The starting design is a helical minibinder of 84 residues, set against strands and loops of an acyl-CoA thioesterase from Pseudomonadota. All structures here are generated by a model, and every effect on binding is predicted from them rather than measured.

Target sequence: MVDTVGILTEDWAPLRKRSGKVPMSQQKKPVFSMEMDVRWGDMDAMGHVNNTVYFRYMEQARVSWLESLHGSITDLTTGPVIVNARCTFLVPILYPERIVVEVACGPPGRSSFDTYYEIRPAGKPEPLYAEGQSKVVWIGHAAGRSVPVPDAIRALIET

Starting binder: SLLSYIERLQNADEVVREIGLPDVDPNDAFDAVIEVLEIVDDSEDPDNYDFRSPDVLDMLRESGFDEDDQDKIIRAAEEVFRSR

Here is the predicted structure of the unmutated complex.
């Protein structure tokens, strides 16, 4: 079974931002990979996966990734929200198909981090069907405001 | 309310992207804007708050932003605050 944690480029250690002048040159950190079947009902009238459905694929992969971390996230009074989502549609997806959604994270701030998505046919390196991005912010539910990213997530992204 | 806070986060993300801070990690800029807004919200009179107060300036300096980036972060926070 292939390791779902991608290969890290050890030459590219992230720099700690101290002054705000250091440019961002850090790599995305792979964190999760998930296969799923394209459903017949995902198609639009043109016979391709509806563009809005790509966001559901990315959402499912993100949720599944975070669920895989439940034992490592001990404060259940906090949780993620998404403040934006983007997707670039490169190659149409047709039914039937089995896809893989790969999730990576950018360097975290105090309460936020970007997630990145690539969608491909399962078991094949090409084609790249789509690329996506979302910003995740961690929220304290009782406080109703942002809180620090959980230590477990920060450690995973920053290693 | 939590829903209004989420709208603030969405507005802050949009404003930070529009202003652009090319030498700053976008997540650090976003978090700084949110921290400024939290300082303002916790003040006795948010509607008349001086966004260049010592509390804001000290927080931004301790976070490592230079004066040009501090100015942009403060202006972004002001824009988000007034668009509510």
């Amino acid at each position: 079974m292939v390791d779902t944690v991608g290969i890290l480029t050890e030459d590219w250690a992230p720099l700690r931002k101290r002054s705000g002048k250091v440019p961002m040159s850090q790599q995305k950190k792979p964190v999760f990979s998930m296969e799923m079947d394209v459903r017949w009902g995902d198609m639009d009238a043109m016979g391709h996966v509806n563009n809005t459905v790509y966001f559901r694929y990315m959402e499912q992969a993100r949720v599944s990734w975070l669920e895989s971390l439940h034992g490592s996230i001990t404060d259940l009074t906090t949780g993620p929200v998404i403040v934006n989502a983007r997707c670039t549609f490169l190659v149409p997806i047709l039914y039937p198909e089995r896809i893989v959604v790969e999730v990576a994270c950018g360097p975290p701030g105090r309460s936020s981090f970007d997630t990145y998505y690539e969608i491909r046919p399962a078991g094949k390196p090409e084609p790249l069907y789509a690329e996506g991005q979302s910003k995740v912010v961690w929220i304290g539910h009782a406080a109703g405001r942002s809180v620090p990213v959980p230590d477990a997530i920060r450690a995973l992204i920053e290693t | 309310s939590l829903l209004s806070y989420i709208e603030r986060l969405q507005n802050a993300d949009e404003v930070v992207r529009e202003i652009g801070l090319p030498d700053v990690d976008p997540n650090d800029a976003f978090d700084a804007v949110i921290e400024v807004l939290e300082i303002v919200d916790d003040s006795e009179d948010p509607d008349n708050y001086d966004f260049r107060s010592p509390d804001v300036l000290d927080m931004l300096r301790e976070s490592g932003f230079d004066e040009d980036d501090q100015d942009k972060i403060i202006r972004a926070a002001e824009e988000v605050f007034r668009s509510r």

On the binder's first helix, Ile6 and Leu9 rest on a hydrophobic patch formed by the target's Val81, Val83 and Val137, while Tyr5 lies along target residues Ile139 and Gly144 to Ser146. On the second helix, Phe30 meets the target's Ser112, Lys135 and Val137, and Asn27 and Asp31 hydrogen-bond around its Arg110 to Ser112 stretch. Further along, the binder's Glu35, Glu38 and Asp42 face the target's Arg110 and Arg145.

## Position 35

Glu35Leu: good idea or bad idea for binding? Good idea, as predicted affinity rises.

This second-helix glutamate forms a salt bridge with the target's Arg110. Leucine gives that up and only grazes the target's Trp12 and Leu15, whose nonpolar surroundings may suit it better. The pose also shifts, adding hydrogen bonds from binder Asn27 to target Asp114 and from binder Glu38 to the target's Ser146 backbone, so the benefit could be indirect. This candidate becomes the current lead.

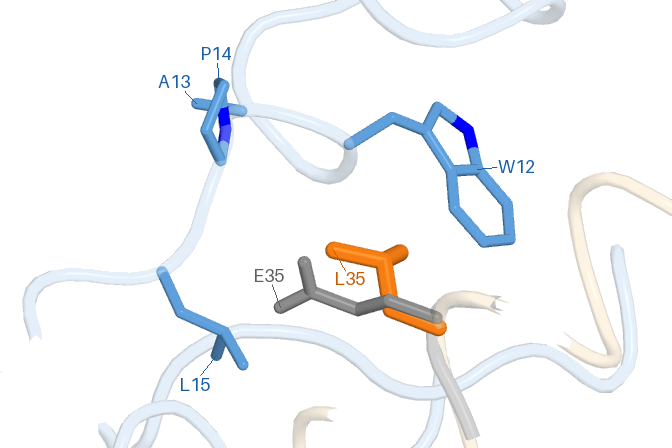
Glu35Leu near target Trp12 and Leu15, with the old binder laid onto the new pose, the old side chain gray, the new one orange and target residues blue. The close-ups each come from a single predicted structure, whose polar contacts are dashed; some don't hold up in repeat predictions, and the text doesn't count them.

## Positions 34 and 38

Is binding lost with Ile34His and Glu38Gln? Yes, predicted binding declines sharply.

On the second helix, histidine gains a hydrogen bond to the target's Ser146, which isoleucine only brushes. Glutamine stays against the target's Arg145 but lacks the glutamate's charge and its hydrogen bonds to Ser146. Losing an acid beside arginine or crowding in a polar ring could each be costly.

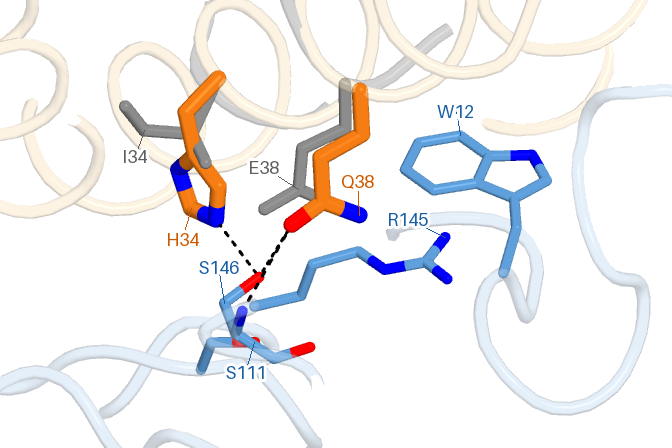
Ile34His and Glu38Gln with target Trp12, Ser111, Arg145 and Ser146.

## Positions 35 and 65

Can you tell me whether Leu35Phe with Phe65Trp improves or worsens binding? It worsens it, by prediction.

Phenylalanine reaches the target's Leu8, Trp12, Leu15 and Arg110, and the tryptophan, in a binder loop, leans on the target's Lys17. Both touch more than the residues they replace, but the pose shifts, perhaps to make room for their bulk.

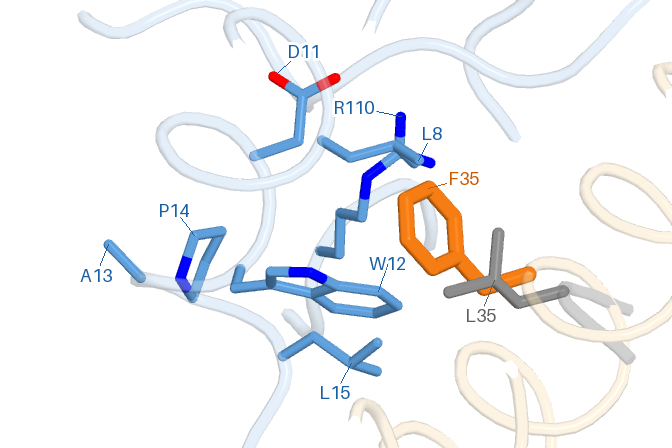
Leu35Phe among target Leu8, Trp12, Leu15 and Arg110.

## Position 65

Would the Phe65Arg candidate be expected to bind less well than the current lead? No, comparable binding is predicted.

The loop phenylalanine only skims the target's Leu15, and arginine finds no lasting partner, so there seems little to lose. The current lead stays.

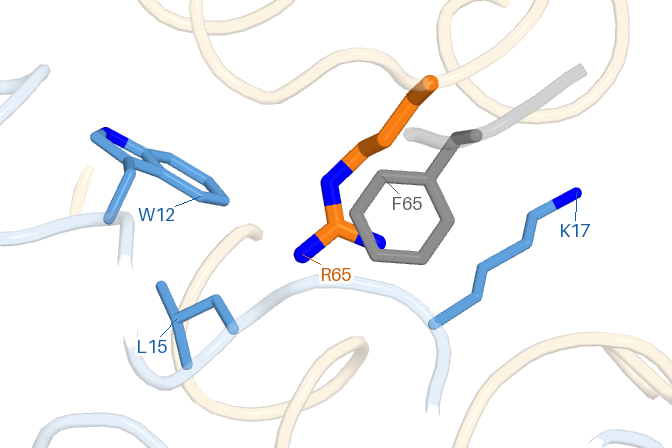
Phe65Arg near target Trp12, Leu15 and Lys17.

## Positions 28 and 38

Are Asp28Val and Glu38Asp a good idea or a bad one? Neither, really. Predicted binding holds steady.

Valine turns a glancing second-helix contact into a firmer one with the target's Arg16. The shorter acid at 38 stays against the target's Arg145 but loses the hydrogen bonds to its Ser146, where binder Tyr5 gains one. Keeping the negative charge may matter more than keeping those bonds.

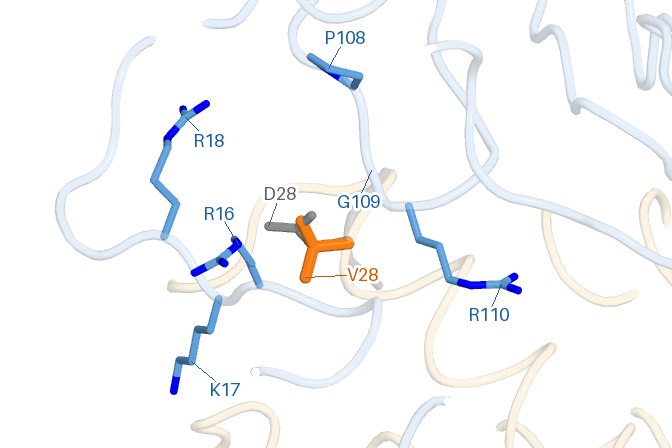
Asp28Val beside target Arg16, Arg18 and Gly109.

## Position 55

Is binding lost with Asp55Glu? No, it is predicted to be preserved.

This third-helix aspartate hardly reaches the target's Thr4, and glutamate keeps no contact. A conservative swap at the fringe probably has little to disturb.

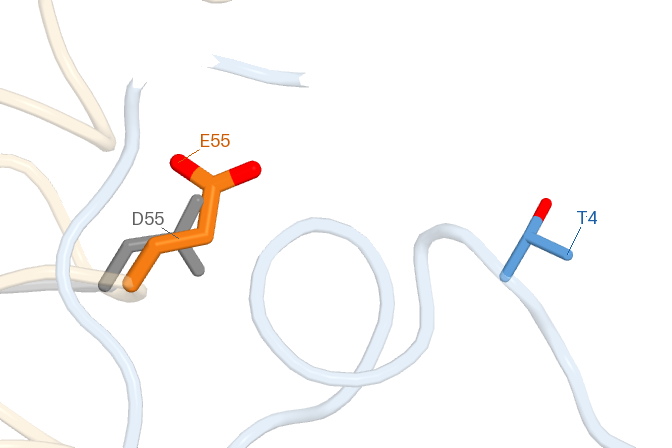
Asp55Glu near target Thr4.

## Position 31

Does Asp31Trp improve or worsen binding? It worsens predicted binding greatly.

This second-helix aspartate hydrogen-bonds to the target's Ser112 and to the backbone of its Arg110 and Ser111. Tryptophan loses these bonds and lies against the target's Leu15 in a shifted pose. A carboxylate can accept hydrogen bonds from backbone amides and serine hydroxyls, and an indole ring cannot, which likely explains the drop.

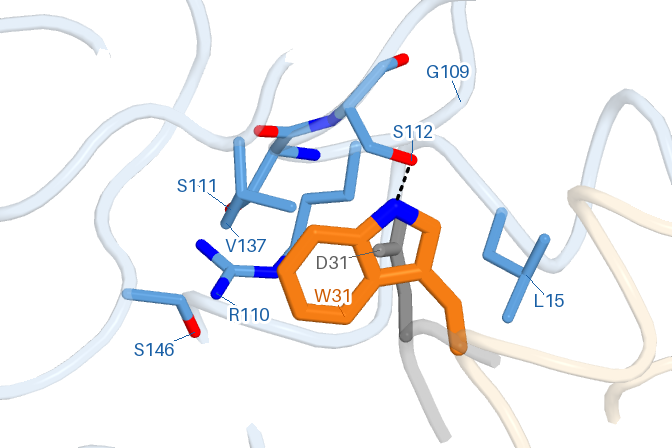
Asp31Trp with target Leu15 and the Gly109 to Ser112 stretch.

## Positions 17 and 66

Is the candidate with Arg17Ile and Asp66Trp predicted to bind less well than the current lead? No, similar binding is expected.

Isoleucine removes a first-helix positive charge from beside the target's Arg86 and makes no contact of its own. Loop position 66 has no steady partner before or after. Relieving the apparent repulsion brings no net gain in this pair.

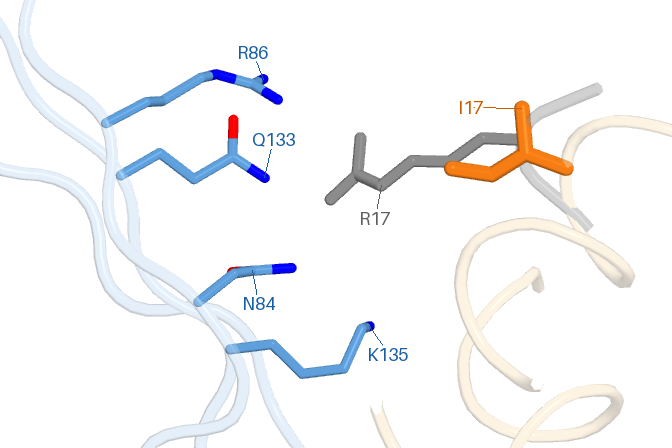
Arg17Ile near target Asn84, Arg86 and Lys135.

## Positions 38 and 42

Glu38Ile with Asp42Phe: good idea or bad? Bad idea; modelled binding drops.

Both new second-helix side chains lie against the target's Arg145, but the salt bridge from position 42 and the hydrogen bonds from 38 to target Ser146 disappear, and the pose shifts. Nonpolar contact seems a poor substitute for acids around this arginine, though neither mutation can be singled out.

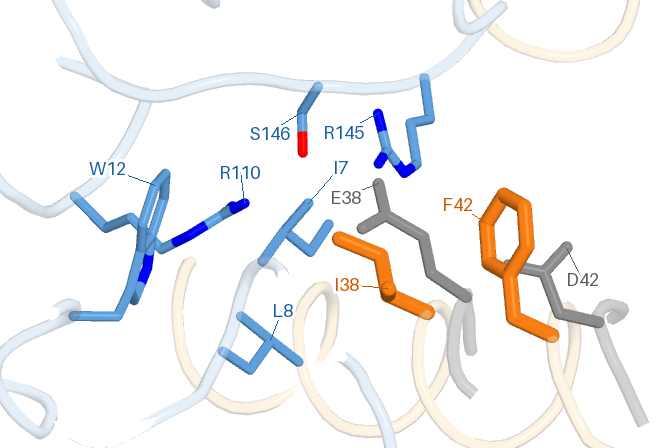
Glu38Ile and Asp42Phe with target Trp12, Arg110, Arg145 and Ser146.

## Position 35 again

Is binding lost with Leu35Phe alone? Yes, computed binding declines.

The ring presses on the target's Ile7, Trp12 and Arg110, making more contact than leucine does. This mutation is therefore unfavorable even without Phe65Trp. The contacts don't show why, though a rigid ring may fit less comfortably than a smaller aliphatic chain.

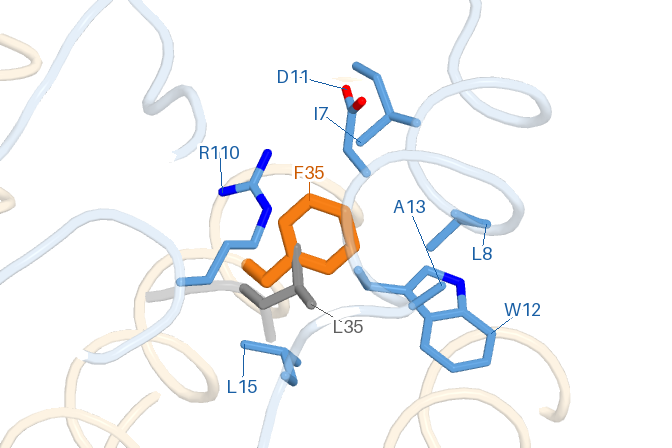
Leu35Phe beside target Ile7, Trp12 and Arg110.

## Positions 31 and 63

Can you tell me whether Asp31Glu with Ser63Glu helps or hurts? Neither; the prediction looks neutral.

Glutamate at 31 still hydrogen-bonds to the target's Arg110 to Ser112 stretch, suggesting that a longer acid can do the job here. On the third helix, position 63 loses its contact with the target's Leu15. The pose shifts, and the current lead stays.

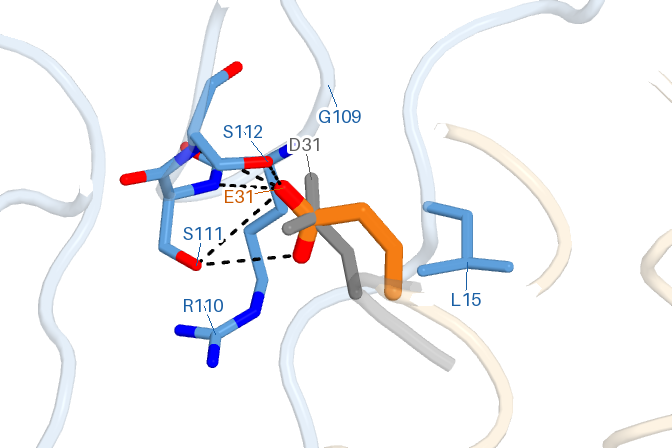
Asp31Glu with target Leu15, Arg110, Ser111 and Ser112.

## Positions 17 and 42

Would weaker binding be expected from Arg17Glu with Asp42Ser? No, it is predicted to stay about the same.

The reversed charge at 17 only just reaches the target's Arg86, while serine gives up the salt bridge to its Arg145. Either both changes are minor or they cancel. Binder Glu38 still supplies an acid near Arg145.

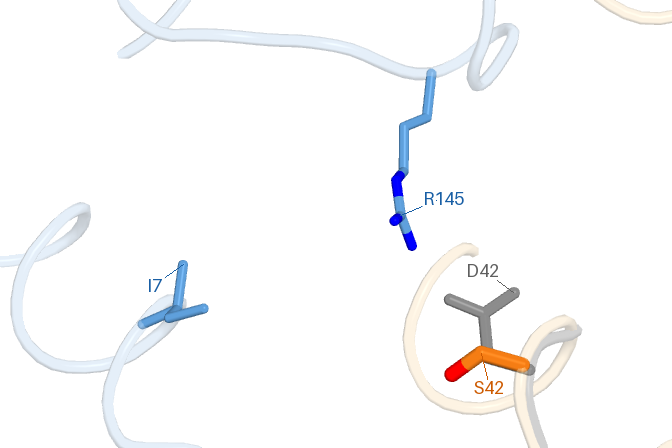
Asp42Ser near target Ile7 and Arg145.

## Position 5

Is Tyr5Ala a good idea or a bad one? Neither, as predicted binding barely moves.

This first-helix tyrosine rests on the target's Gly144 and Arg145 and hydrogen-bonds to its Ser146 backbone. Alanine keeps only the Gly144 contact, so the ring appears to contribute less than its size suggests.

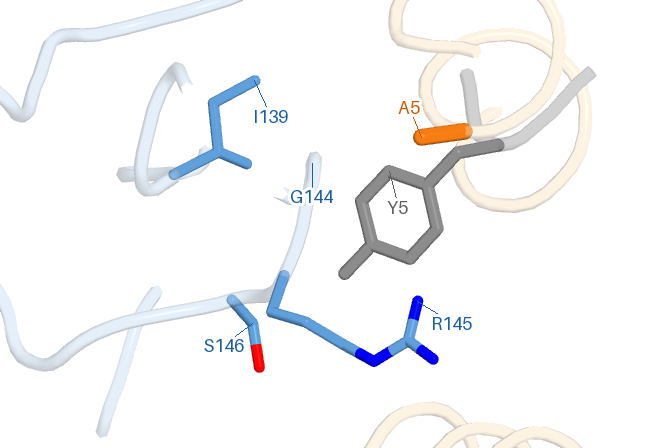
Tyr5Ala with target Ile139, Gly144, Arg145 and Ser146.

## Positions 10 and 34

Is binding lost with Gln10Glu and Ile34Val? No, it is predicted to improve.

On the first helix, glutamate touches the target's Val83 more lightly than glutamine does. Valine, like isoleucine, only brushes the target's Ser146. These contacts don't explain the gain, although extra negative charge may suit a site rich in arginine and lysine. Both mutations join Leu35 in the current lead.

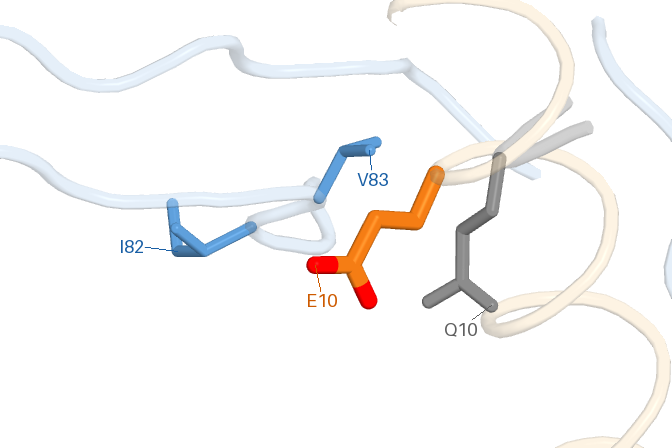
Gln10Glu beside target Ile82 and Val83.

## Positions 11 and 25

Do Asn11His and Asp25Leu improve or worsen binding? They improve it, in the model.

First-helix position 11 has no lasting target contact either way. In the following loop, aspartate only grazes the target, whereas leucine settles against its Met24 and Pro107. That hydrophobic match is the likelier cause, though it is not tested alone. Both mutations pass into the current lead.

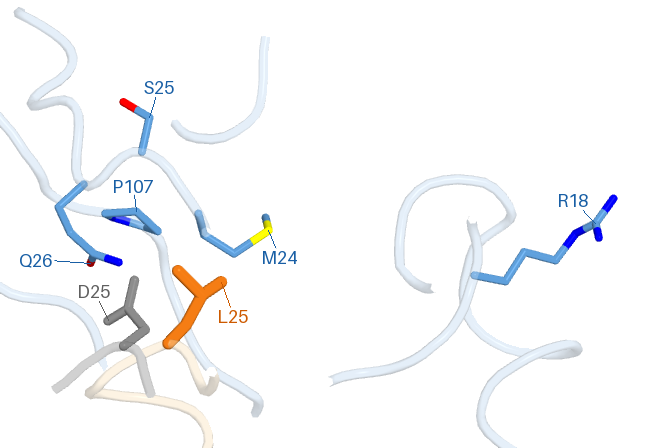
Asp25Leu with target Met24, Ser25 and Pro107.

## Positions 5 and 17

Would the candidate with Tyr5Met and Arg17Leu be expected to bind less well than the current lead? Yes, much weaker binding is predicted.

The binder adopts a different pose, and neither new side chain holds on to the target. The tyrosine's contact with target Ile139 and its hydrogen bond to the Ser146 backbone are gone, as is the arginine's charge near target Arg86. Both positions tolerate other replacements in an earlier lead, so these local changes don't readily explain the fall.

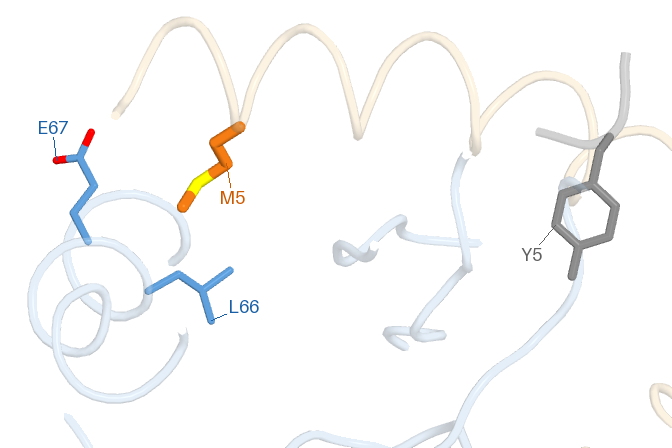
Tyr5Met with target Leu66 and Glu67, the old binder laid onto the new pose.

## Positions 10 and 31

Glu10Asp with Asp31Glu: good idea or bad idea? Bad idea; predicted binding drops steeply.

Aspartate at 10 stays on the target's Val83 and adds a hydrogen bond to its Asn84, while glutamate at 31 keeps its hold on the target's Arg110 to Ser112 stretch. However, the pose shifts, and binder Asn27, Leu35 and Glu38 lose links to target Asp114, Arg110 and the Ser146 backbone, respectively. Asp31Glu is tolerated in an earlier pair, so the cause may be Glu10Asp, the combination or the changed background.

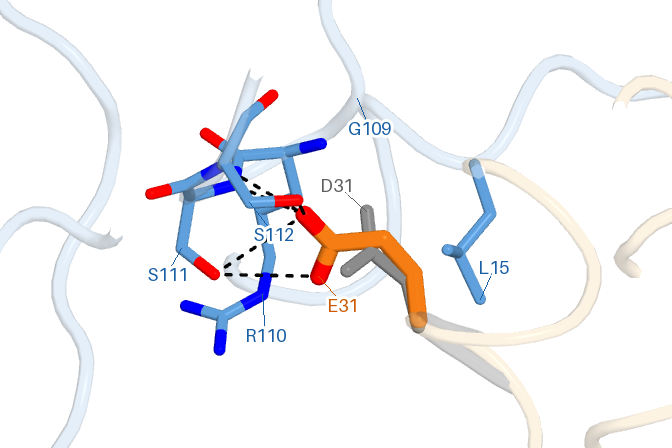
Asp31Glu with target Leu15 and Gly109 to Ser112, the old binder laid onto the new pose.

## What this target wants

The best design carries Gln10Glu, Asn11His, Asp25Leu, Ile34Val and Glu35Leu. It is predicted to bind far better than the starting design, with a confidently modelled interface.

Final binder: SLLSYIERLEHADEVVREIGLPDVLPNDAFDAVVLVLEIVDDSEDPDNYDFRSPDVLDMLRESGFDEDDQDKIIRAAEEVFRSR

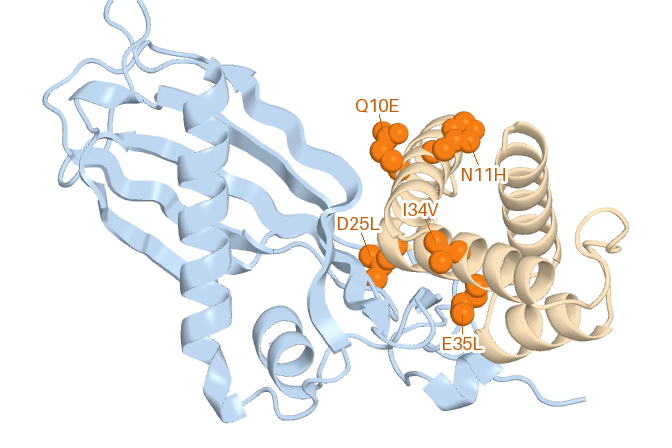
The whole final complex, with the target pale blue, the binder pale orange and the side chains that differ from the start as orange spheres.

The predictions favor an acid at binder position 31, preferably aspartate, to hydrogen-bond with the target's Arg110 to Ser112 stretch, and another at 38 beside its Arg145. They favor leucine at 35 over glutamate or phenylalanine. Leucine at 25, against the target's Met24 and Pro107, is also favored, as are glutamate at 10 and valine at 34, though the evidence for these comes from paired mutations.

The binder's Ile6, Leu9 and Phe30 cover the target's valine patch, while Asp13 and Asn27 hydrogen-bond around its Asn84, Ser112, Asp114 and Lys135. These positions are never varied, so their importance is inferred from the structure alone.

The predictions argue against aromatic bulk at binder positions 31 and 35, against stripping both acids from 38 and 42, and against assuming that more contact means tighter predicted binding.